Student: The target is a bacterial mannose-1-phosphate guanylyltransferase, with this sequence: MKRNPDVYAVIMAGGGGTRFWPWSRERRPKQVLPILSPRTMIRETVDRIQPLIPPEKILIVTSRSQARQLHCQVPRLPTENLLLEPEGKNTAPCLGLAAVHVQKMNPEAVLIVLPADHSIRAPEKFLRTLQRAAEFASREKYLITLGIPPTGPETGYGYIQKGPLLGRVRETEVFRAKAFREKPTLQKAKAYLRRGDYLWNSGMFIWRVGVFLEALEKCLPEIHRNMQELKISMGKRREQKVLEKVYSRCPSISVDHGVMEKAPNVALIEARFGWSDVGSWAALWNLWPRDPGGNVCIQGGESKIFTLDSSGCVVRGEKGLIAVLGLKDTVVVEAGDAILVCPRDRAQGVRRVLQELEQRGWRKYL

The starting minibinder is: MRRVRELAERLERFRDSENDIAYSAAKNLLEAIERGEREYAEFLREFMREMIDSIEDPEFRRLAEEILRLR

The predicted pose of the binder on its target:
């Protein structure tokens, strides 16, 4: 009789999530917004995996300031499954924290790692892919990542070169990952597409917690030592004090740069479940239905929107009326006290708007 | 209770079926019912209702229907 692995999930929800400003704010990040449905992105992420992973085995890593807000969106999760970072140090310390918590519960556990704010169109394919990956990870000492077939020469994504076949789990092929290429130039991205053996890094991972902790020890020994110190303090009165000390010592580094690019035991599964990282307002033009004029109009709250002689626009309102006349390929977003207007192809530049608000001392709008 | 255990025992024959997502959801549903987790159980019932016609094995599909009727 084949034994099912004990599978946990961790959702990384520690980021600021500012790409949807002015709708997103410091106190209301992207993952708590209902961007693609009436449910928030974090709620959708949790609901997507719950057919396979019960609430008591789902963890969220987030900040203390976001914890209550996030928990309101996913009330079935135990409060203790929200792991609170005292400060942001990117994904490697985040996943180290999750790994030592899960390891204490079951040293043989498989951990599925998910972003809080991605879109998946084919949830059954997604669940099946996760199951196959978990089965492989339970028997093999590999760090598995999911690779997405590229549809264009994106420069904002990481690329993973597919290597030789390692094996199969039912219908699913598992390949060795050969190389990682973070955020290439356009010319390099085009070359990767022409080669045909590169996939987008989805930021989703599957591994046995012990295999990850071994990789962490070899690749980022400082983070590993700090997380072992934390593990010893868990369940004790000094745990919170140790957590703050450990985080103050940790370097800020992603798991992609710190571990996945360096470890020799990385595997890759090609995934075709309709993935999007929902990276900006521009992404909604491809993810939402377009009206007869070729525009995406999203009526939030009590807002009303109409367009005249306009096409390729993404328009969202919260209050009042937005009339769009004679514009093409434009983002128009009203969120109470602030309005964003920009070309659709410049929507990634919202970070610069936030920097300008800080320089001017206009923190009310952040 | 005794019916949950009975259905769970019958369900184990489908552990390695081609529709192992349905197996996993059904197993989680029976466990949720046993533990009195009403909201999670209803979530799983809704998920299983949407996928039940995709279960090709007629014996498994009939078992899934029995599990869905369990309140």
């Amino acid at each position: 009789m084949k034994r099912n692995p004990d599978v946990y999930a961790v959702i990384m929800a520690g980021g600021g999530g500012t790409r949807f400003w002015p709708w997103s704010r410091e106190r209301r990040p992207k993952q708590v917004l209902p961007i693609l449905s009436p449910r928030t992105m974090i709620r959708e992420t949790v609901d997507r995996i719950q057919p396979l992973i019960p609430p008591e085995k789902i963890l969220i890593v987030t900040s203390r300031s976001q914890a209550r807000q996030l928990h309101c969106q996913v009330p079935r999760l135990p409060t203790e499954n929200l792991l609170l970072e005292p400060e942001g140090k990117n994904t490697a310390p985040c996943l180290g924290l999750a790994a030592v918590h899960v390891q204490k519960m079951n040293p043989e556990a498989v951990l599925i790692v998910l972003p809080a704010d991605h879109s998946i169109r084919a949830p059954e394919k997604f669940l099946r892919t996760l199951q196959r990956a978990a089965e492989f990870a339970s028997r093999e000492k590999y760090l598995i990542t999911l690779g997405i077939p590229p549809t264009g020469p994106e420069t904002g994504y990481g690329y993973i070169q597919k290597g030789p076949l390692l094996g199969r789990v039912r219908e699913t092929e598992v390949f060795r990952a050969k190389a990682f290429r973070e955020k290439p130039t356009l010319q390099k991205a085009k070359a990767y597409l022409r080669r045909g053996d590169y996939l987008w890094n989805s930021g989703m991972f599957i591994w046995r917690v012990g295999v990850f902790l071994e990789a962490l020890e070899k690749c980022l020994p400082e983070i590993h030592r700090n997380m072992q110190e934390l593990k010893i303090s868990m369940g004790k009165r000094r745990e919170q004090k140790v957590l703050e000390k450990v985080y103050s010592r940790c370097p800020s580094i992603s798991v992609d740069h710190g571990v996945m690019e360096k470890a020799p035991n990385v595997a890759l599964i090609e995934a075709r479940f309709g993935w999007s990282d929902v990276g900006s307002w521009a992404a909604l033009w491809n993810l939402w239905p377009r009206d007869p004029g070729g525009n995406v109009c999203i009526q939030g709250g009590e807002s009303k929107i109409f367009t005249l002689d306009s096409s390729g626009c993404v328009v969202r309102g919260e209050k009042g009326l937005i009339a769009v006349l004679g514009l093409k390929d434009t983002v128009v977003v009203e969120a109470g006290d602030a309005i964003l207007v920009c070309p659709r192809d410049r929507a990634q530049g919202v970070r610069r708007v936030l920097q300008e608000l800080e320089q001017r001392g206009w923190r009310k709008y952040l | 209770m005794r019916r949950v255990r009975e259905l769970a025992e019958r369900l184990e024959r489908f552990r390695d079926s081609e529709n192992d997502i349905a197996y996993s959801a059904a197993k989680n549903l029976l466990e949720a019912i046993e533990r009195g987790e009403r909201e999670y159980a209803e979530f799983l019932r809704e998920f299983m209702r949407e996928m039940i016609d995709s279960i090709e094995d007629p014996e498994f599909r009939r078992l899934a229907e029995e599990i869905l009727r369990l309140r």

Tutor: All the structures and binding effects we discuss are computed predictions, not laboratory measurements.

Student: The first step changes binder aspartate 16 to glutamate in a loop, and aspartate 20 to leucine and asparagine 28 to phenylalanine in helix 2. None has a stable target contact. Is the variant affinity-enhancing, affinity-reducing or neutral?

Tutor: Strongly affinity-reducing, by prediction. It finds no reliable placement on the target, so contacts cannot explain the loss.

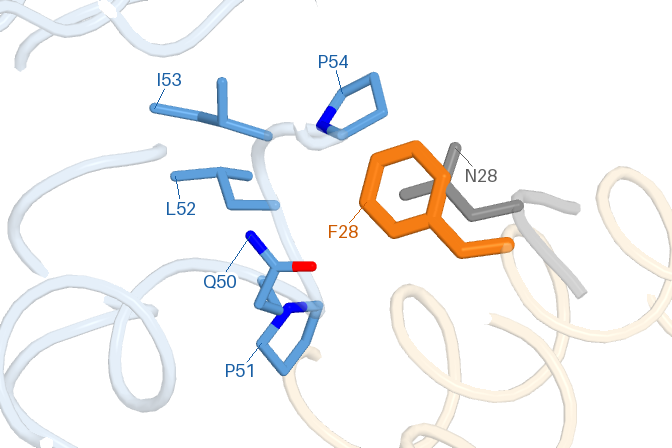
Binder asparagine 28 to phenylalanine near target Gln50 through Pro54, with the old side chain gray, the new one orange and target residues blue. Only one of the repeated predictions is pictured each time, with dashes for its possible hydrogen bonds; the discussion ignores those that don't recur across predictions.

Student: What happens with arginine 15 to leucine in the loop and tyrosine 40 to leucine in helix 3? Neither has a lasting hold on the target.

Tutor: Predicted binding deteriorates sharply. Again no trustworthy complex emerges, and either substitution could be responsible. We keep the starting design.

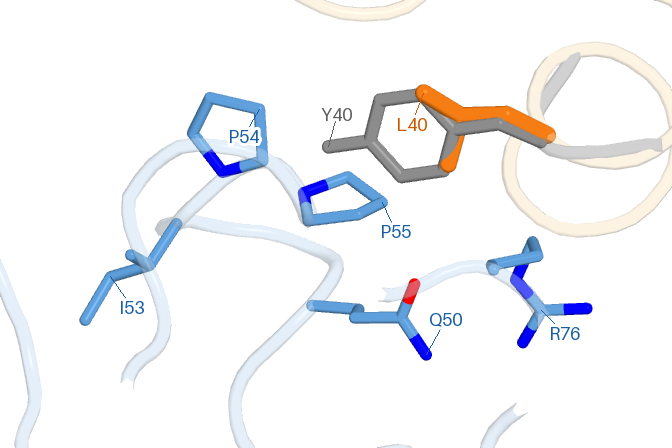
Binder tyrosine 40 to leucine, overlaid on the earlier design's pose, near target Gln50, Pro54 and Pro55.

Student: Take aspartate 20 to serine, with glutamate 37 to glutamine in the loop before helix 3. Neither acid makes a consistent target contact. Does this compromise binding?

Tutor: No, it is a large predicted improvement, and we carry both forward. The binder shifts position. Its Ser20 hydrogen-bonds to target Gln131 and Arg132, with a backbone bond to Gln131 too, and its Gln37 hydrogen-bonds to target Glu56. Binder Ile21 also gains packing against target Glu124, and binder Phe43 against target Arg76. Serine may fit more closely, and glutamine may relieve repulsion from the target's Glu56, but their contributions cannot be separated.

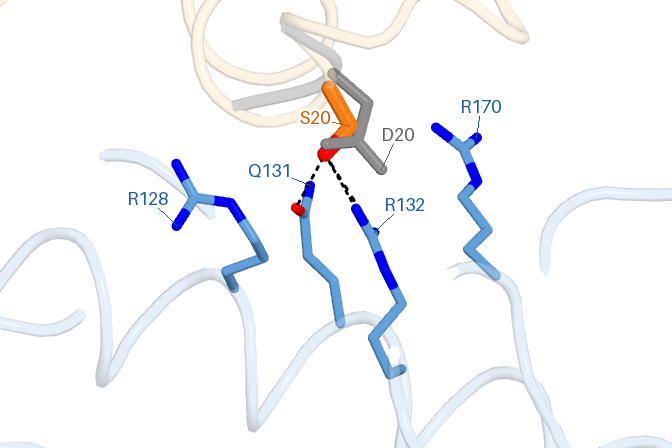
Binder aspartate 20 to serine, with target Arg128, Gln131, Arg132 and Arg170.

Student: Next come arginine 15 to asparagine, aspartate 16 to glutamate and asparagine 28 to glutamine. Binder Arg15 now hydrogen-bonds to target Asn4, Asp16 grazes target Arg170, and Asn28 hydrogen-bonds to the target backbone at Pro51 and Leu52. Is this a worse binder than the best design so far?

Tutor: Yes, it is predicted to bind much worse, with no dependable docking. Glutamine keeps the amide but adds a carbon, which might spoil the backbone bonds, though the other substitutions could also matter.

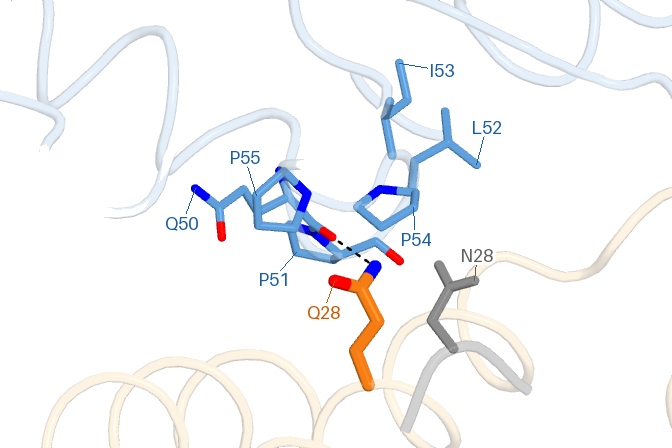
Binder asparagine 28 to glutamine, beside target Gln50 through Pro55.

Student: How would the binder fare with isoleucine 21 to tryptophan, glutamine 37 to methionine and tyrosine 40 to isoleucine? Its Ile21, in helix 2, rests against target Glu124, Leu127 and Arg128, and its Gln37 bonds to target Glu56. Its Tyr40 lies against target Gln50, Pro54 and Pro55 and hydrogen-bonds to the Gln50 backbone.

Tutor: Likely far worse than the best design so far. The modelled placement becomes uncertain. Tryptophan may be too bulky, and the other two side chains cannot make the old hydrogen bonds.

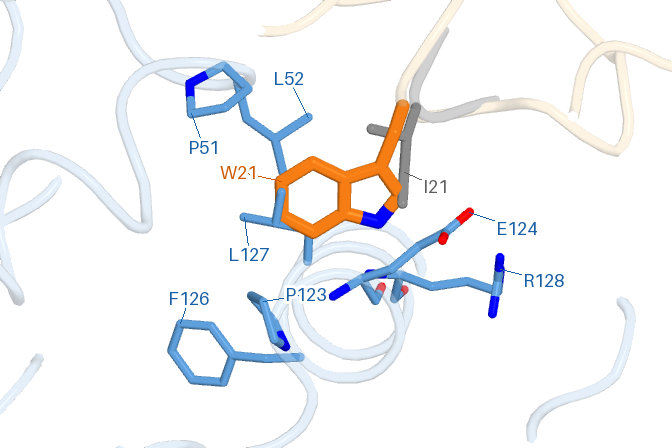
Binder isoleucine 21 to tryptophan, overlaid on the earlier design's pose, near target Glu124, Leu127 and Arg128.

Student: How would you classify tyrosine 40 to glutamate alone, replacing that ring against the target's Gln50, Pro54 and Pro55?

Tutor: As strongly affinity-reducing in the predictions, with no convincing complex. This isolates the position. A flat ring suits proline surfaces, and a flexible, charged side chain probably cannot replace it. Leucine and isoleucine also appeared here in poorly predicted variants, although with other substitutions.

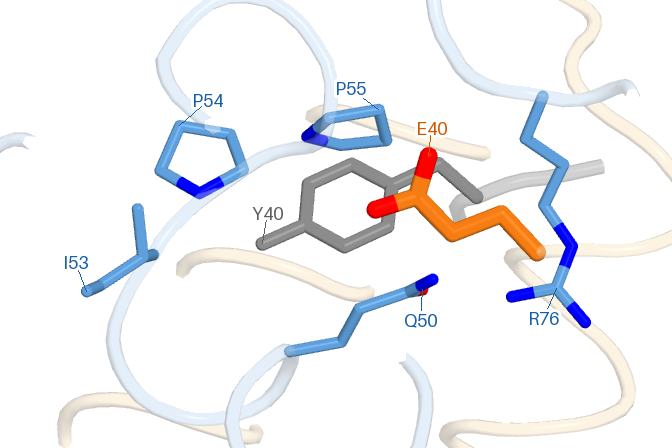
Binder tyrosine 40 to glutamate, with target Gln50, Pro54, Pro55 and Arg76.

Student: Binder Ala25, in helix 2, just brushes target Pro51. What happens with alanine 25 to tyrosine?

Tutor: Binding probably deteriorates a great deal, and no clear bound arrangement is predicted. I infer that there is too little room for a large side chain, so a light contact need not mean a gap to fill.

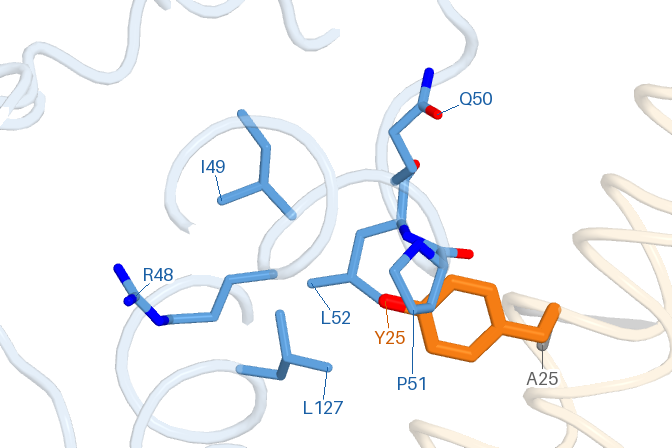
Binder alanine 25 to tyrosine, overlaid on the earlier design's pose, near target Pro51, Leu52 and Leu127.

Student: Consider isoleucine 21 to valine, plus glutamate 39 to proline and leucine 44 to isoleucine in helix 3. Binder Ile21 meets target Glu124, Leu127 and Arg128, Glu39 skims target Arg76, and Leu44 leans on target Pro51. Do these compromise binding?

Tutor: No, predicted binding roughly matches the best design so far, which we keep. Binder Val21 retains those partners and adds a backbone hydrogen bond to target Gln131. Binder Pro39 settles against target Arg76, while Ile44 loses its contact. Gains and losses may cancel.

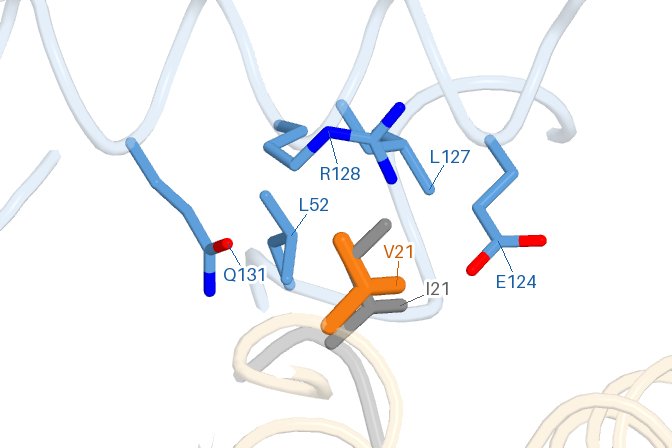
Binder isoleucine 21 to valine, with target Glu124, Leu127, Arg128 and Gln131.

Student: Binder Ser24, in helix 2, hydrogen-bonds to target Gln131. Is the binder worse after serine 24 to asparagine?

Tutor: Yes, it is expected to bind much worse. Binder Asn24 presses against target Leu52, and the hydrogen bond is gone. Both side chains are polar, but the larger amide apparently cannot take the position of serine's hydroxyl.

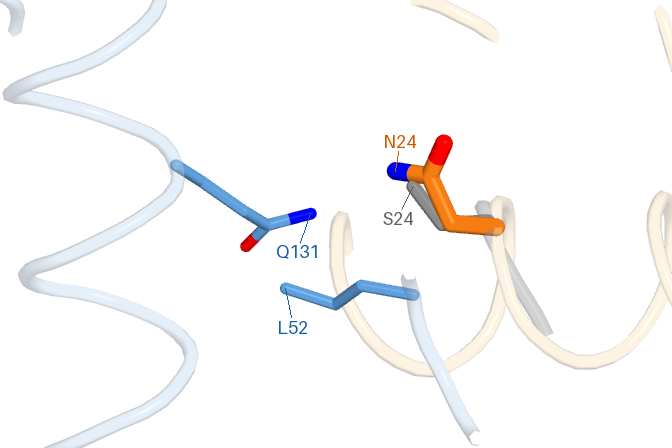
Binder serine 24 to asparagine, with target Leu52 and Gln131.

Student: Binder Phe47, in helix 3, sits against target Pro51 and Leu127. How would phenylalanine 47 to tyrosine fare?

Tutor: Likely better, and it becomes the best design so far. Binder Tyr47 keeps target Pro51 but leaves Leu127. Binder Ile21 meanwhile trades target Glu124 for Leu52 and Gln131. The added hydroxyl may suit this partly polar edge, though the contacts do not clearly explain the gain.

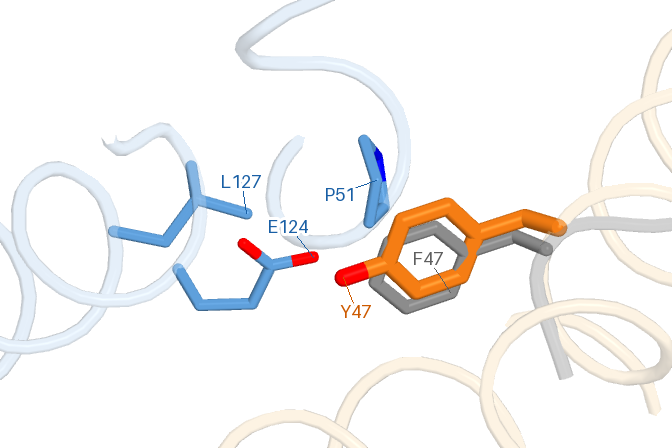
Binder phenylalanine 47 to tyrosine, with target Pro51, Glu124 and Leu127.

Student: Now classify glutamate 18 to aspartate, isoleucine 21 to valine and glutamate 39 to aspartate. Binder Glu18, in the loop, lightly touches target Arg170. Binder Ile21 contacts target Leu52, Leu127, Arg128 and Gln131, and binder Glu39 lies against target Arg76.

Tutor: Affinity-enhancing, by prediction, so all three are carried forward. Binder Asp18 has no regular partner, Val21 keeps only target Leu127 and Arg128, and Asp39 merely grazes target Arg76. These thinner contacts do not explain the improvement. Shorter side chains may let the binder seat better, and its Tyr47 now hydrogen-bonds to target Glu124, but no single substitution can take the credit.

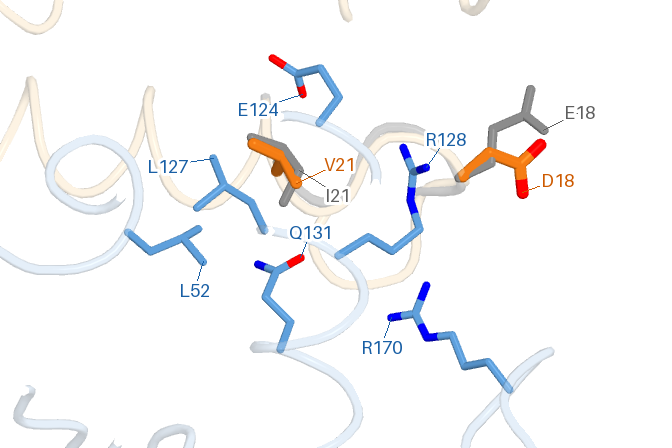
Binder isoleucine 21 to valine and glutamate 18 to aspartate, with target Leu127, Arg128 and Arg170.

Student: What happens with alanine 25 to methionine, aspartate 39 to serine and tyrosine 47 to phenylalanine? Binder Ala25 and Asp39 make faint contact with target Pro51 and Arg76, respectively. Binder Tyr47 rests on target Pro51 and bonds to Glu124.

Tutor: Computed binding falls steeply. Binder Met25 presses on target Pro51, Ser39 touches and hydrogen-bonds to target Arg76, and Phe47 regains target Leu127. Binder Met51 gains packing against target Glu124, but the hydrogen bonds from binder positions 15 and 47 vanish. Crowding at 25 and losing the hydroxyl at 47 are plausible causes, since both fit earlier single substitutions.

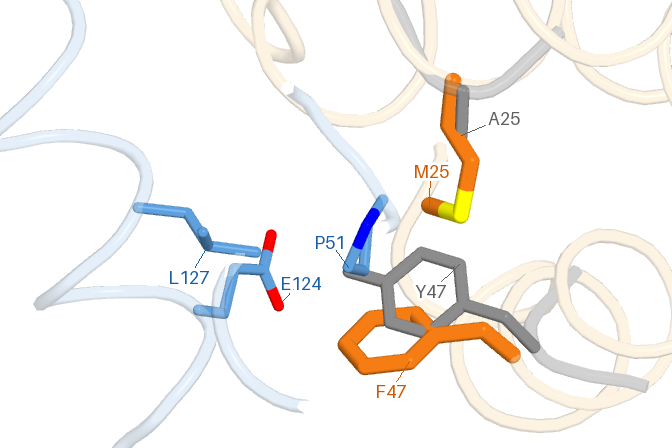
Binder tyrosine 47 to phenylalanine and alanine 25 to methionine, with target Pro51, Glu124 and Leu127.

Student: Binder Arg35, in helix 2, forms a salt bridge with target Glu56. Does arginine 35 to lysine compromise binding?

Tutor: No, the two are predicted to be about level. Lysine keeps the salt bridge, suggesting that either positive side chain can serve. Arginine stays.

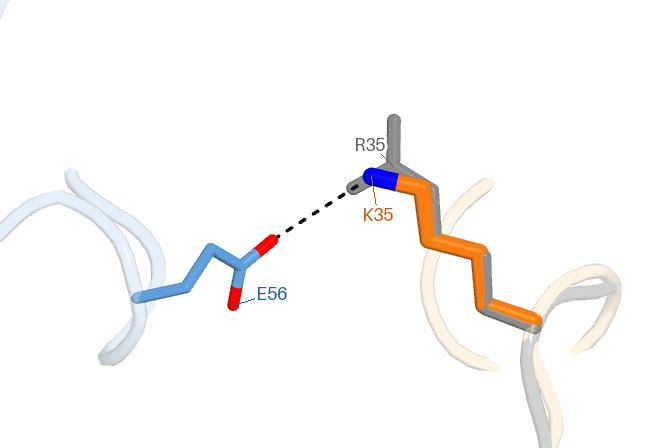
Binder arginine 35 to lysine, with target Glu56.

Student: Is the binder worse after asparagine 19 to glutamate and methionine 51 to valine? Its Asn19, in the loop, has no firm target contact, and its Met51, in helix 3, only skims target Glu124.

Tutor: No, modelled binding is about the same, and neither is adopted. Binder Glu19 remains unengaged, and Val51 still skims target Glu124. Binder Arg15 swaps its hydrogen bond to target Asn4 for packing against Arg3. These positions seem peripheral, and that bond replaceable.

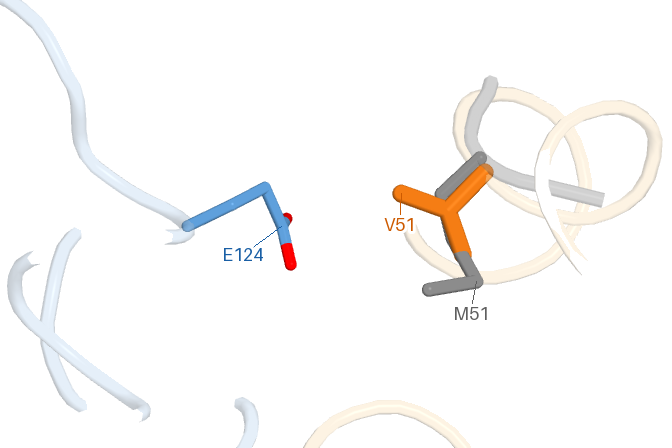
Binder methionine 51 to valine, with target Glu124.

Student: How would asparagine 28 to methionine, arginine 35 to lysine and glutamine 37 to lysine fare? Binder Asn28 bonds to the target backbone at Pro51 and Leu52, while binder Arg35 and Gln37 both engage target Glu56.

Tutor: Likely much worse than the best design so far. Binder Met28 lies against target Leu52 and Pro54 without the hydrogen bonds. Binder Lys37 forms a salt bridge with target Glu56, while Lys35 loses contact. Lysine 35 was tolerated alone, so I suspect the lost backbone bonds or competition between the lysines.

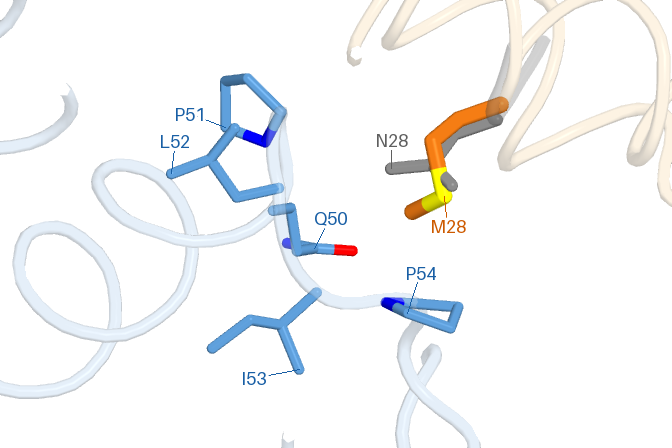
Binder asparagine 28 to methionine, beside target Gln50 through Pro54.

Student: Which design is best overall?

Tutor: The one from step 11, predicted to bind far better than the start, with a confidently modelled interface. It carries the substitutions to Asp18, Ser20, Val21, Gln37, Asp39 and Tyr47: MRRVRELAERLERFRDSDNSVAYSAAKNLLEAIERGQRDYAEFLREYMREMIDSIEDPEFRRLAEEILRLR

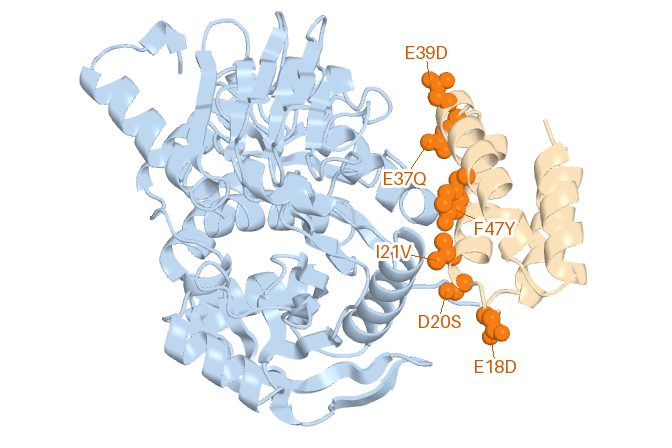
The whole final complex, with the target pale blue, the binder pale orange and side chains that differ from the start as orange spheres.

Student: What does this target want from a binder?

Tutor: The predictions favor aromatic and hydrophobic side chains over the target's Gln50 to Pro55 stretch. Binder Tyr40 covers target Pro54 and Pro55, while binder Phe43, Leu44 and Tyr47 gather around target Pro51. Tyrosine is preferred at 47, where it can reach target Glu124.

Along helix 2, they favor compact side chains: serines at 20 and 24 bonding to target Gln131, valine or isoleucine at 21 against target Leu127 and Arg128, and alanine at 25. Asparagine at 28 suits the target's backbone, though it was never changed alone.

At the edges, arginine or lysine at binder position 35 and glutamine at 37 suit target Glu56, while the backbone of binder Asp16 and Ser17 bonds to target Arg170. The predictions argue against enlarging positions 24 and 25, removing the ring at 40, or trading well-placed hydrogen bonds for extra packing.